A phenylalanine with two tryptophans nearby marks the helical part of the binding site on the target, a bacterial DnaA N-terminal domain-containing protein. The site also takes in the edge of a β-sheet. All structures and binding effects described here are computed, and none has been measured experimentally.

Target sequence: MENILDLWNKALQKIETKLSKPSFETWMKSTKAHSLQGDTLTITAPNEFARDWLESRYLHLIADTFYELTGEELSIK

The starting design is a 73-residue minibinder: SPLRRLLREIRKARGLPPEERRAIIAFRIYNFLRRLRRAARRRAGGQQQQQQQAQVQAASGRIRSIRIIAVED

Predicted starting complex, target first:
Amino acid sequence: MENILDLWNKALQKIETKLSKPSFETWMKSTKAHSLQGDTLTITAPNEFARDWLESRYLHLIADTFYELTGEELSIK
Amino acid sequence: SPLRRLLREIRKARGLPPEERRAIIAFRIYNFLRRLRRAARRRAGGQQQQQQQAQVQAASGRIRSIRIIAVED
């Protein structure tokens, strides 16, 4: 059985191959799985600036990565 | 030193597309200034530290959405 920590780490490993090293280290490396409530995974960003960047620029990258891992298409909201 | 780290991270971004380079620089400057404000608050008295704990949860259900929250130290 896979927990959300392992799942998010797998997502980060895939995302690392899709971004430049400075981009990954700046935006994704510090994110962490926080909780799963219903069908919504919550992850943390280290500050509001990073959260805004992830939501505005990387949501599609995250969705694509999850589709590759699970076969499920994420709803972007 | 925090300033040396800031300058190193800015130099690492030199080869990136302009929009991303600007965002990384802005983020590093923002984070540097945030750390200075936190240090000033500690000199003025009082501090607060929150531990973050990830719940151990099985990912046995379908994940259909993602929410991103900011958790500042």

The binder's second helix lies against target P22, T26, W27, F49 and W53. A long loop then passes the target's N-terminus and leads into a strand, binder residues 65 to 70, which pairs with the target backbone at L41, I43 and A45. All replacements are in the binder, and each step is compared with the running best, initially the starting design.

Step 1 makes the replacement A23Y, in the second helix, and the modelled interaction gets weaker. Binder A23 sits against target W27 and W53, whereas the tyrosine variant has no reliable placement on the target. The space beside the two tryptophans is probably too tight for another ring.

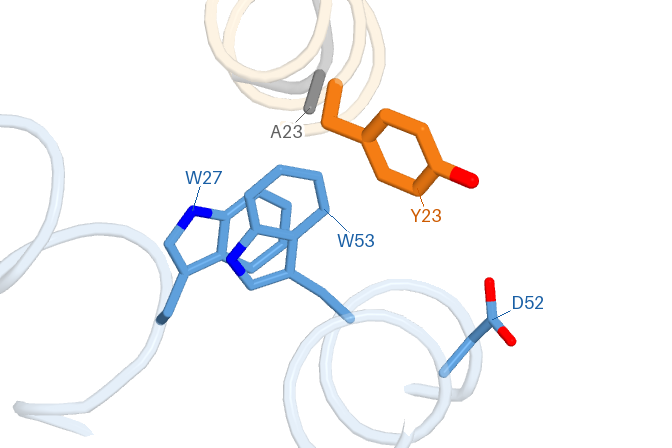
A23Y beside target W27, D52 and W53, with the old side chain gray, the new one orange and target residues blue. The close-ups each come from a single predicted structure, whose polar contacts are dashed; some don't hold up in repeat predictions, and the text doesn't count them.

In step 2, S60N/I66L/V71S leaves predicted binding about the same. In the binder strand, L66 exchanges isoleucine's contacts with target F66 and L74 for L41, I43, I62 and I76, and forms backbone hydrogen bonds to target S75 and K77. In the flanking loops, N60 reaches target M1, while S71 gives up packing on target T44. These gains and losses may offset each other.

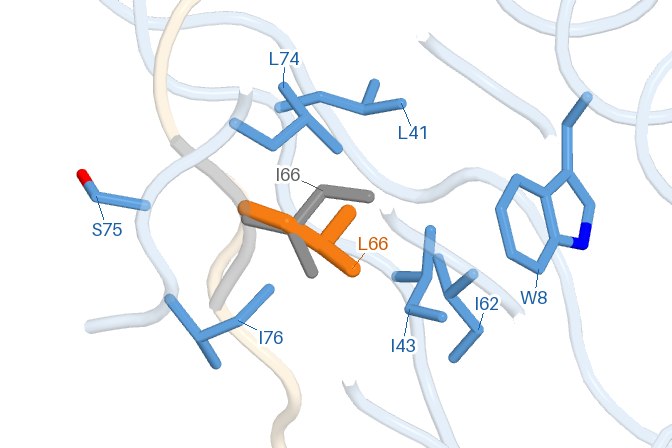
I66L among target W8, L41, I43, I62 and L74.

Step 3, I25V/I63P/R67T, is expected to bind much like the running best. Helix position 25 has no lasting target contact with either side chain. In the loop, P63 keeps isoleucine's contacts with target L41 and F66 and trades L36 for L7. T67 retains the strand's backbone bonds to target L41 and I43 but loses arginine's hydrogen bond to T42, which therefore seems dispensable.

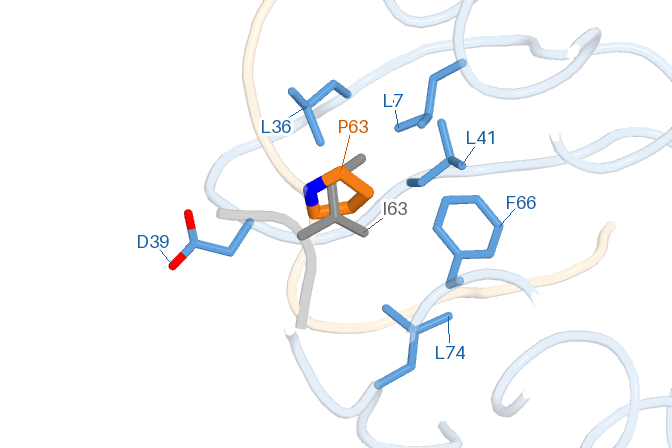
I63P with target L7, L36, L41 and F66.

With I10A in step 4, the modelled interaction is essentially unchanged. Neither side chain at this position in the first helix engages the target steadily, consistent with the lack of effect.

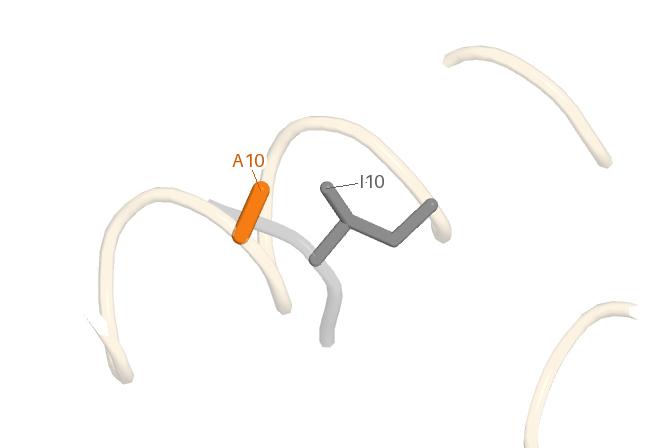
I10A, with no target residue close enough to be drawn.

Step 5 applies V71S alone and has no appreciable effect on predicted binding. Just past the binder strand, serine loses valine's packing on target T44, keeps the backbone bond to A45, and adds hydrogen bonds to the backbone of target A45 and P46. The polar contacts plausibly make up for the hydrophobic one.

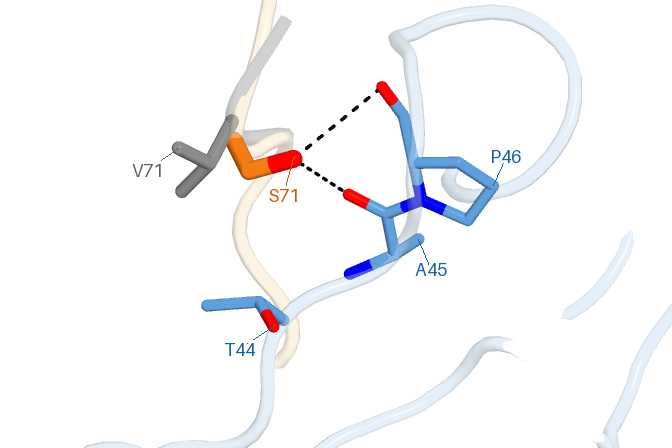
V71S next to target T44, A45 and P46.

L16F/A23V/I66P, in step 6, is predicted to diminish binding sharply. The original residues rest on target P22 (binder L16), W27 and W53 (binder A23), and F66 and L74 (binder I66), and the variant cannot be positioned with confidence. Proline lacks a backbone NH and could distort the strand, and valine could crowd the tryptophans, but the three effects cannot be separated.

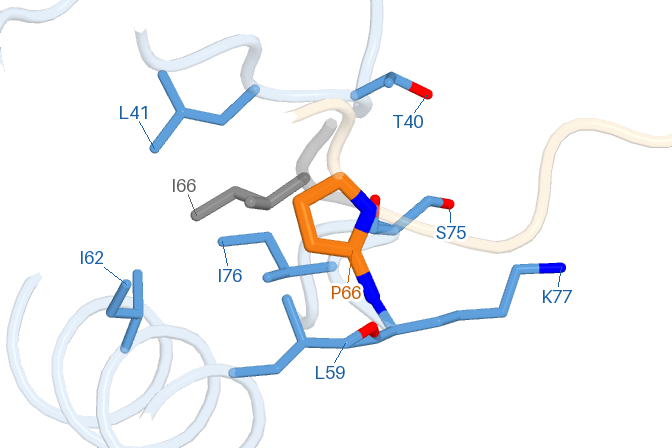
I66P near target T40, L41, L59 and I62.

Step 7 combines Y30R/R34E/I68V, and the modelled interaction holds level. In the second helix, R30 keeps tyrosine's contact with target N47 but loses F49, and E34 gives up arginine's marginal contacts with target P46 and N47. The shorter V68 in the strand still meets target I43, R51 and E55, though no longer L54. The contacts do not explain why these losses cost so little.

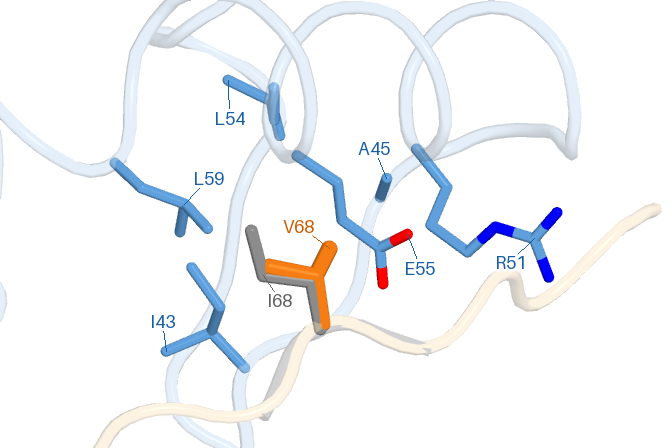
I68V with target I43, R51, L54 and E55.

S60N by itself, in step 8, makes no real difference to predicted binding. In this model, neither serine nor asparagine at this loop position stays in contact with the target.

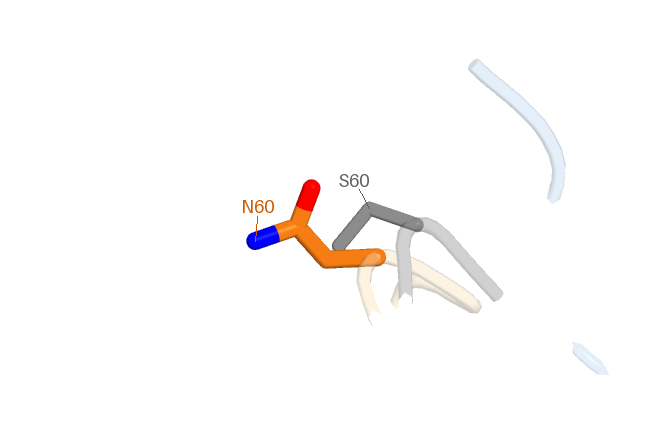
S60N, with no target residue within drawing range.

Step 9 introduces A23P/S60N/I66L, which is expected to be a much stronger binder and becomes the running best. P23 occupies alanine's place against target W27 and W53, N60 only grazes target M1, and L66 moves from target F66 and L74 to L41, I43 and I62. Nearby, binder E20 exchanges a hydrogen bond to target Y58 for one to S20, and binder E19 loses its salt bridge to target R57.

Proline's compact ring suits aromatic faces, and leucine suits the aliphatic patch beside the sheet edge. The other two replacements appeared without benefit in step 2, which suggests a role for A23P, but it is not tested alone and the gain belongs to the combination.

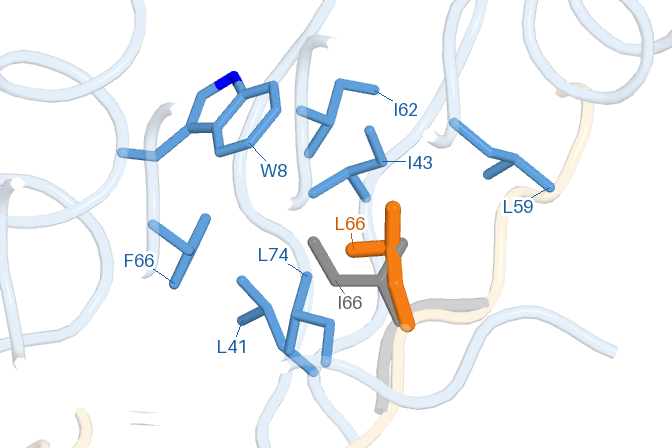
I66L with target L41, I43, I62, F66 and L74.

In step 10, R28I/Q57R/R64S makes the modelled interaction far weaker. I28, in the second helix, loses arginine's hydrogen bond to target T26. Binder Q57 had tied the loop to the backbone of target I4 and L36, whereas R57 merely brushes L36. S64 preserves the backbone bonds to target D39 and S75 and adds a hydrogen bond to D39. Loosening of the loop is a possible cause, since the T26 bond also vanished in earlier steps without penalty.

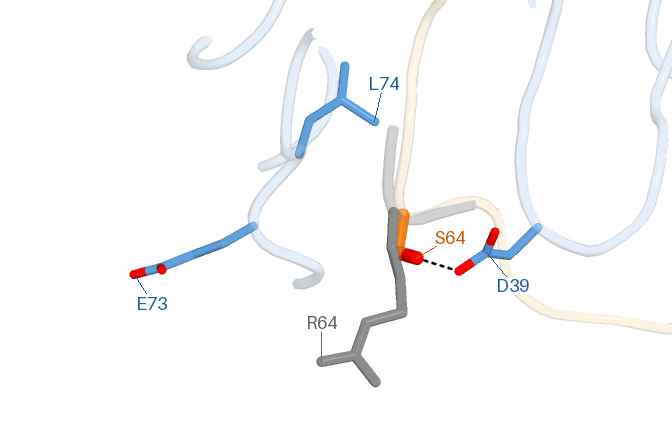
R64S beside target D39, E73 and L74.

The step 11 variant, R28I/I68T/A70P, is expected to be a much weaker binder. No dependable complex is obtained. Besides removing the arginine that bonds to target T26, it puts a polar threonine where binder I68 meets target I43, R51, L54 and E55, and a proline where binder A70 meets target N47 and E48. Either strand replacement could disturb pairing, though neither is isolated.

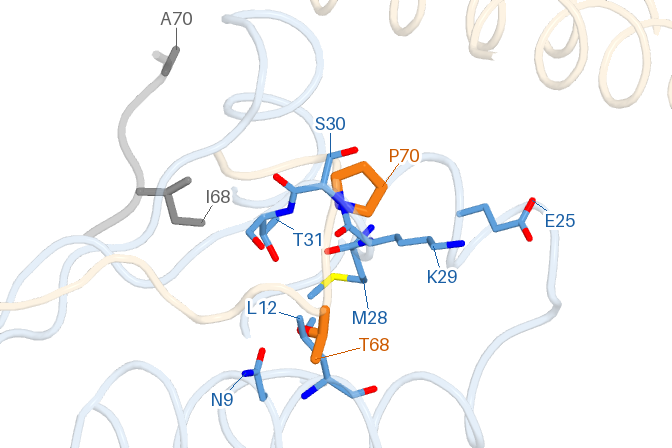
I68T and A70P, with the variant laid onto the earlier design's pose, near target E25, M28, K29 and S30.

Step 12, A70I, is predicted to boost binding and is carried forward as the running best. At the end of the binder strand, isoleucine keeps alanine's contacts with target N47 and E48 and also reaches R51. A β-branched residue favors strand geometry and can cover the aliphatic stems of these polar side chains, which may account for the gain. Binder R64 also regains a salt bridge to target E72.

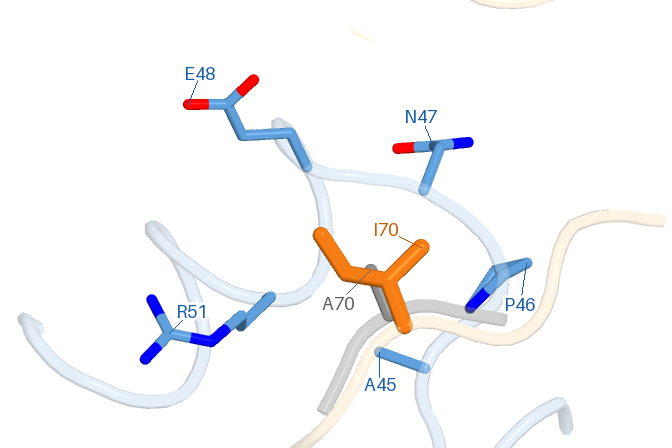
A70I against target N47, E48 and R51.

With R67L in step 13, the modelled interaction weakens greatly. Arginine's backbone bonds to target L41 and I43 and its hydrogen bond to T42 disappear. Leucine instead packs against target L41, I43, L59 and I62, largely the patch used by binder L66, which suggests that the strand has slipped out of register. Threonine kept the backbone bonds in step 3, so lost pairing is a likelier cause than the missing charge.

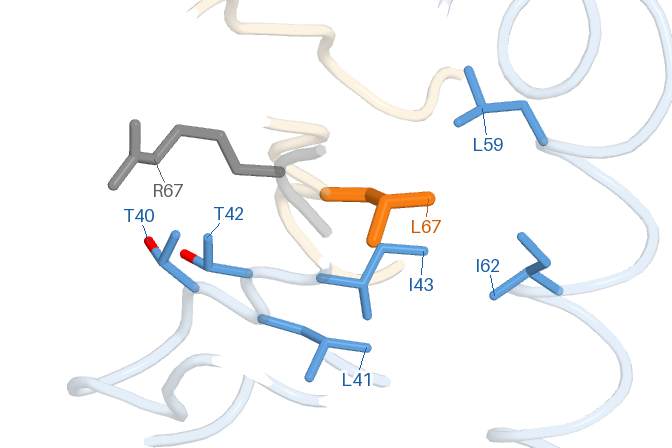
R67L with target L41, I43, L59 and I62.

Step 14 brings in I24V/N60Y/S65R, and predicted binding falls steeply. The variant's position on the target is uncertain. Valine shortens a helix side chain that spans target P22, T26 and W27, and tyrosine adds bulk near target M1. Arginine replaces the small serine that bonds to target T40 and pairs with the backbone of D39 and L41. Any of the three could contribute.

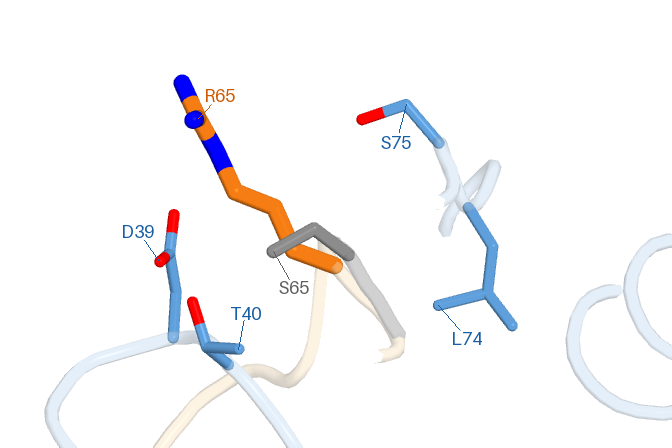
S65R near target D39, T40, L74 and S75.

Y30R alone, in step 15, is expected to be a weaker binder. Tyrosine lies against both target N47 and F49, but arginine touches only F49, and binder R34 also loses N47. A flat ring probably covers this surface better. The same replacement carried no net cost in step 7, so its effect appears to depend on the surrounding sequence.

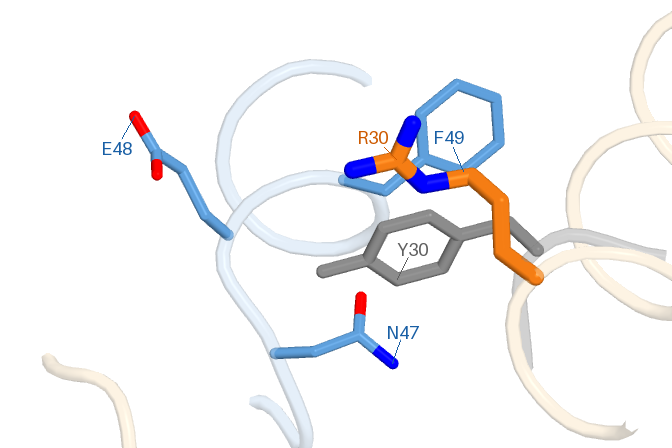
Y30R beside target N47, E48 and F49.

In step 16, E20R/R34I/S65I is predicted to diminish binding severely, and no trustworthy bound arrangement emerges. The replacements reverse the charge of the helix residue that bonds to target S20 and S23, alter the one resting on target N47, and remove the strand hydroxyl near target T40. Their individual shares are unknown.

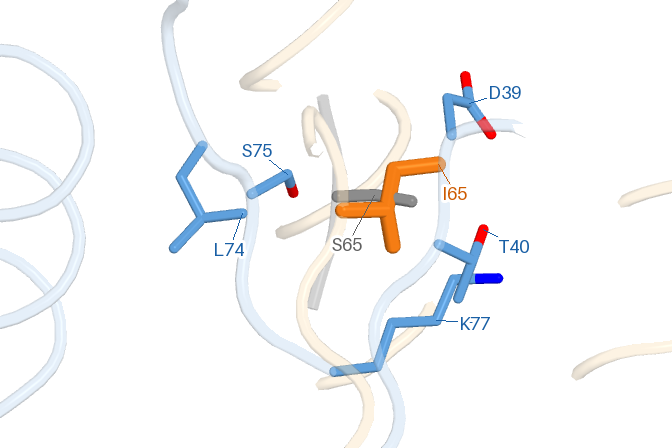
S65I with target D39, T40, S75 and K77.

Step 17 alters the loop with N60L/I63V/R64P, and the modelled interaction becomes much weaker. The model cannot settle where the variant sits. Originally, binder N60 touches target M1, I63 packs against target L36, L41 and F66, and R64 pairs with the backbone of target D39 and S75 while forming a salt bridge to target E72. Proline at 64 removes both the NH and the charge, a plausible but unproven cause.

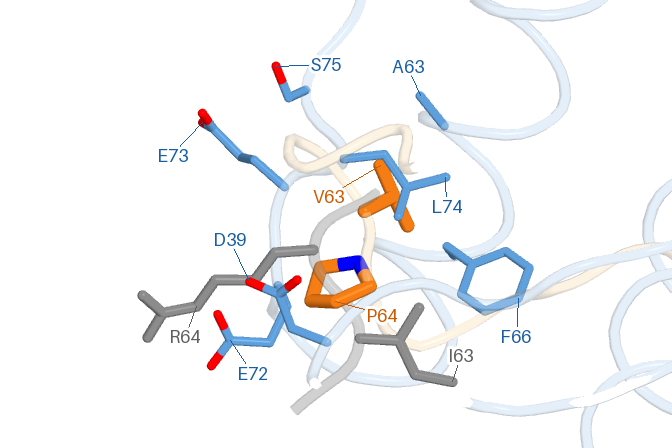
I63V and R64P, with the variant superposed on the earlier design's pose, near target D39, F66, E72 and S75.

E20N/P23G/I24W, in step 18, is expected to be a far weaker binder. Its docking is again unresolved. Asparagine replaces the glutamate bonded to target S20 and S23, glycine removes the ring against target W53, and tryptophan enlarges the side chain fitted among target P22, T26 and W27. Together they probably spoil the fit of the second helix.

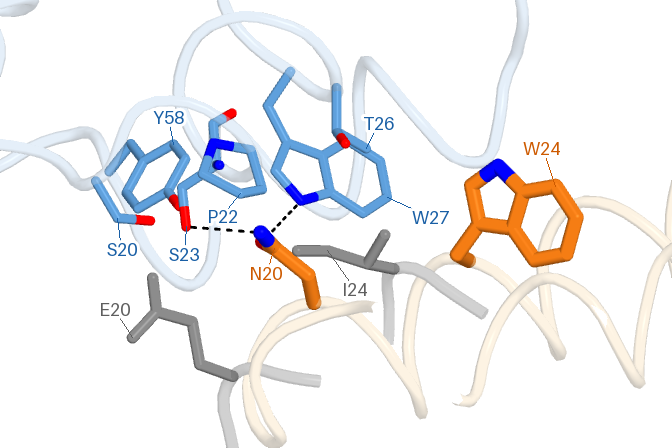
E20N and I24W with target S20, P22, S23, T26 and W27.

Step 19, A59G, leaves the modelled interaction about where it was. Glycine loses alanine's backbone bond to target E2, and binder Q57 loses its bond to target I4. Pairing of this loop with the target's N-terminus thus seems to contribute little.

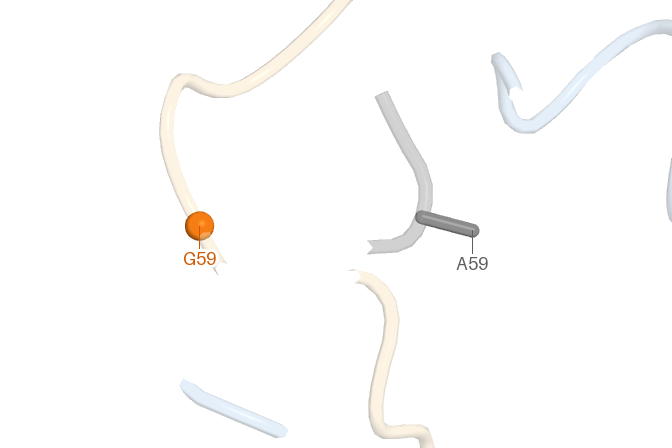
A59G, with the old binder laid onto the new pose and no target residue near enough to be drawn.

The best design overall comes from step 12 and carries A23P/S60N/I66L/A70I. It is expected to be a much stronger binder than the starting design, and its interface is modelled with confidence.

Final sequence: SPLRRLLREIRKARGLPPEERRPIIAFRIYNFLRRLRRAARRRAGGQQQQQQQAQVQAANGRIRSLRIIIVED

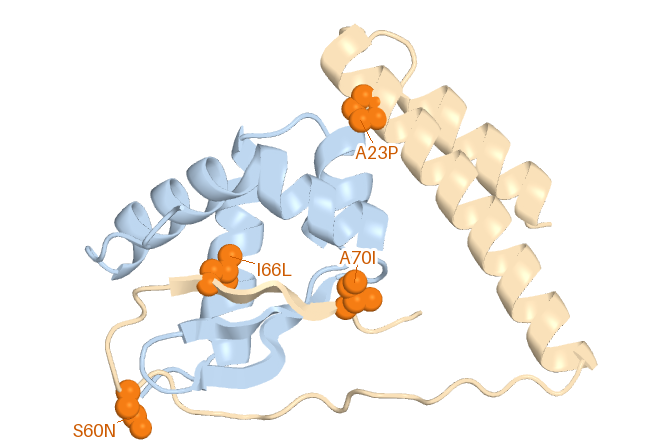
The whole final complex, with the target pale blue, the binder pale orange and side chains that differ from the start as orange spheres.

The predictions favor a binder that engages both the aromatic patch and the sheet edge. On the helix, they favor a compact residue at 23, proline in the best design, against target W53. The best design also keeps I24 against target P22, T26 and W27, F27 against W27 and F49, and the ring of Y30 over N47 and F49. Along the sheet edge, they favor unbroken backbone pairing from binder 64 to 71, with aliphatic side chains at 66 and 68 facing target I43 and its neighbors, a polar residue at 67, and isoleucine at 70 reaching target R51. Binder positions 10, 25, 59 and 71 tolerate the replacements tried.

The predictions disfavor tyrosine at 23, leucine at 67 and, in the best design's context, arginine at 30. Proline at 64, 66 or 70 and large residues at 24 or 65 also look risky, although that evidence comes only from combined replacements.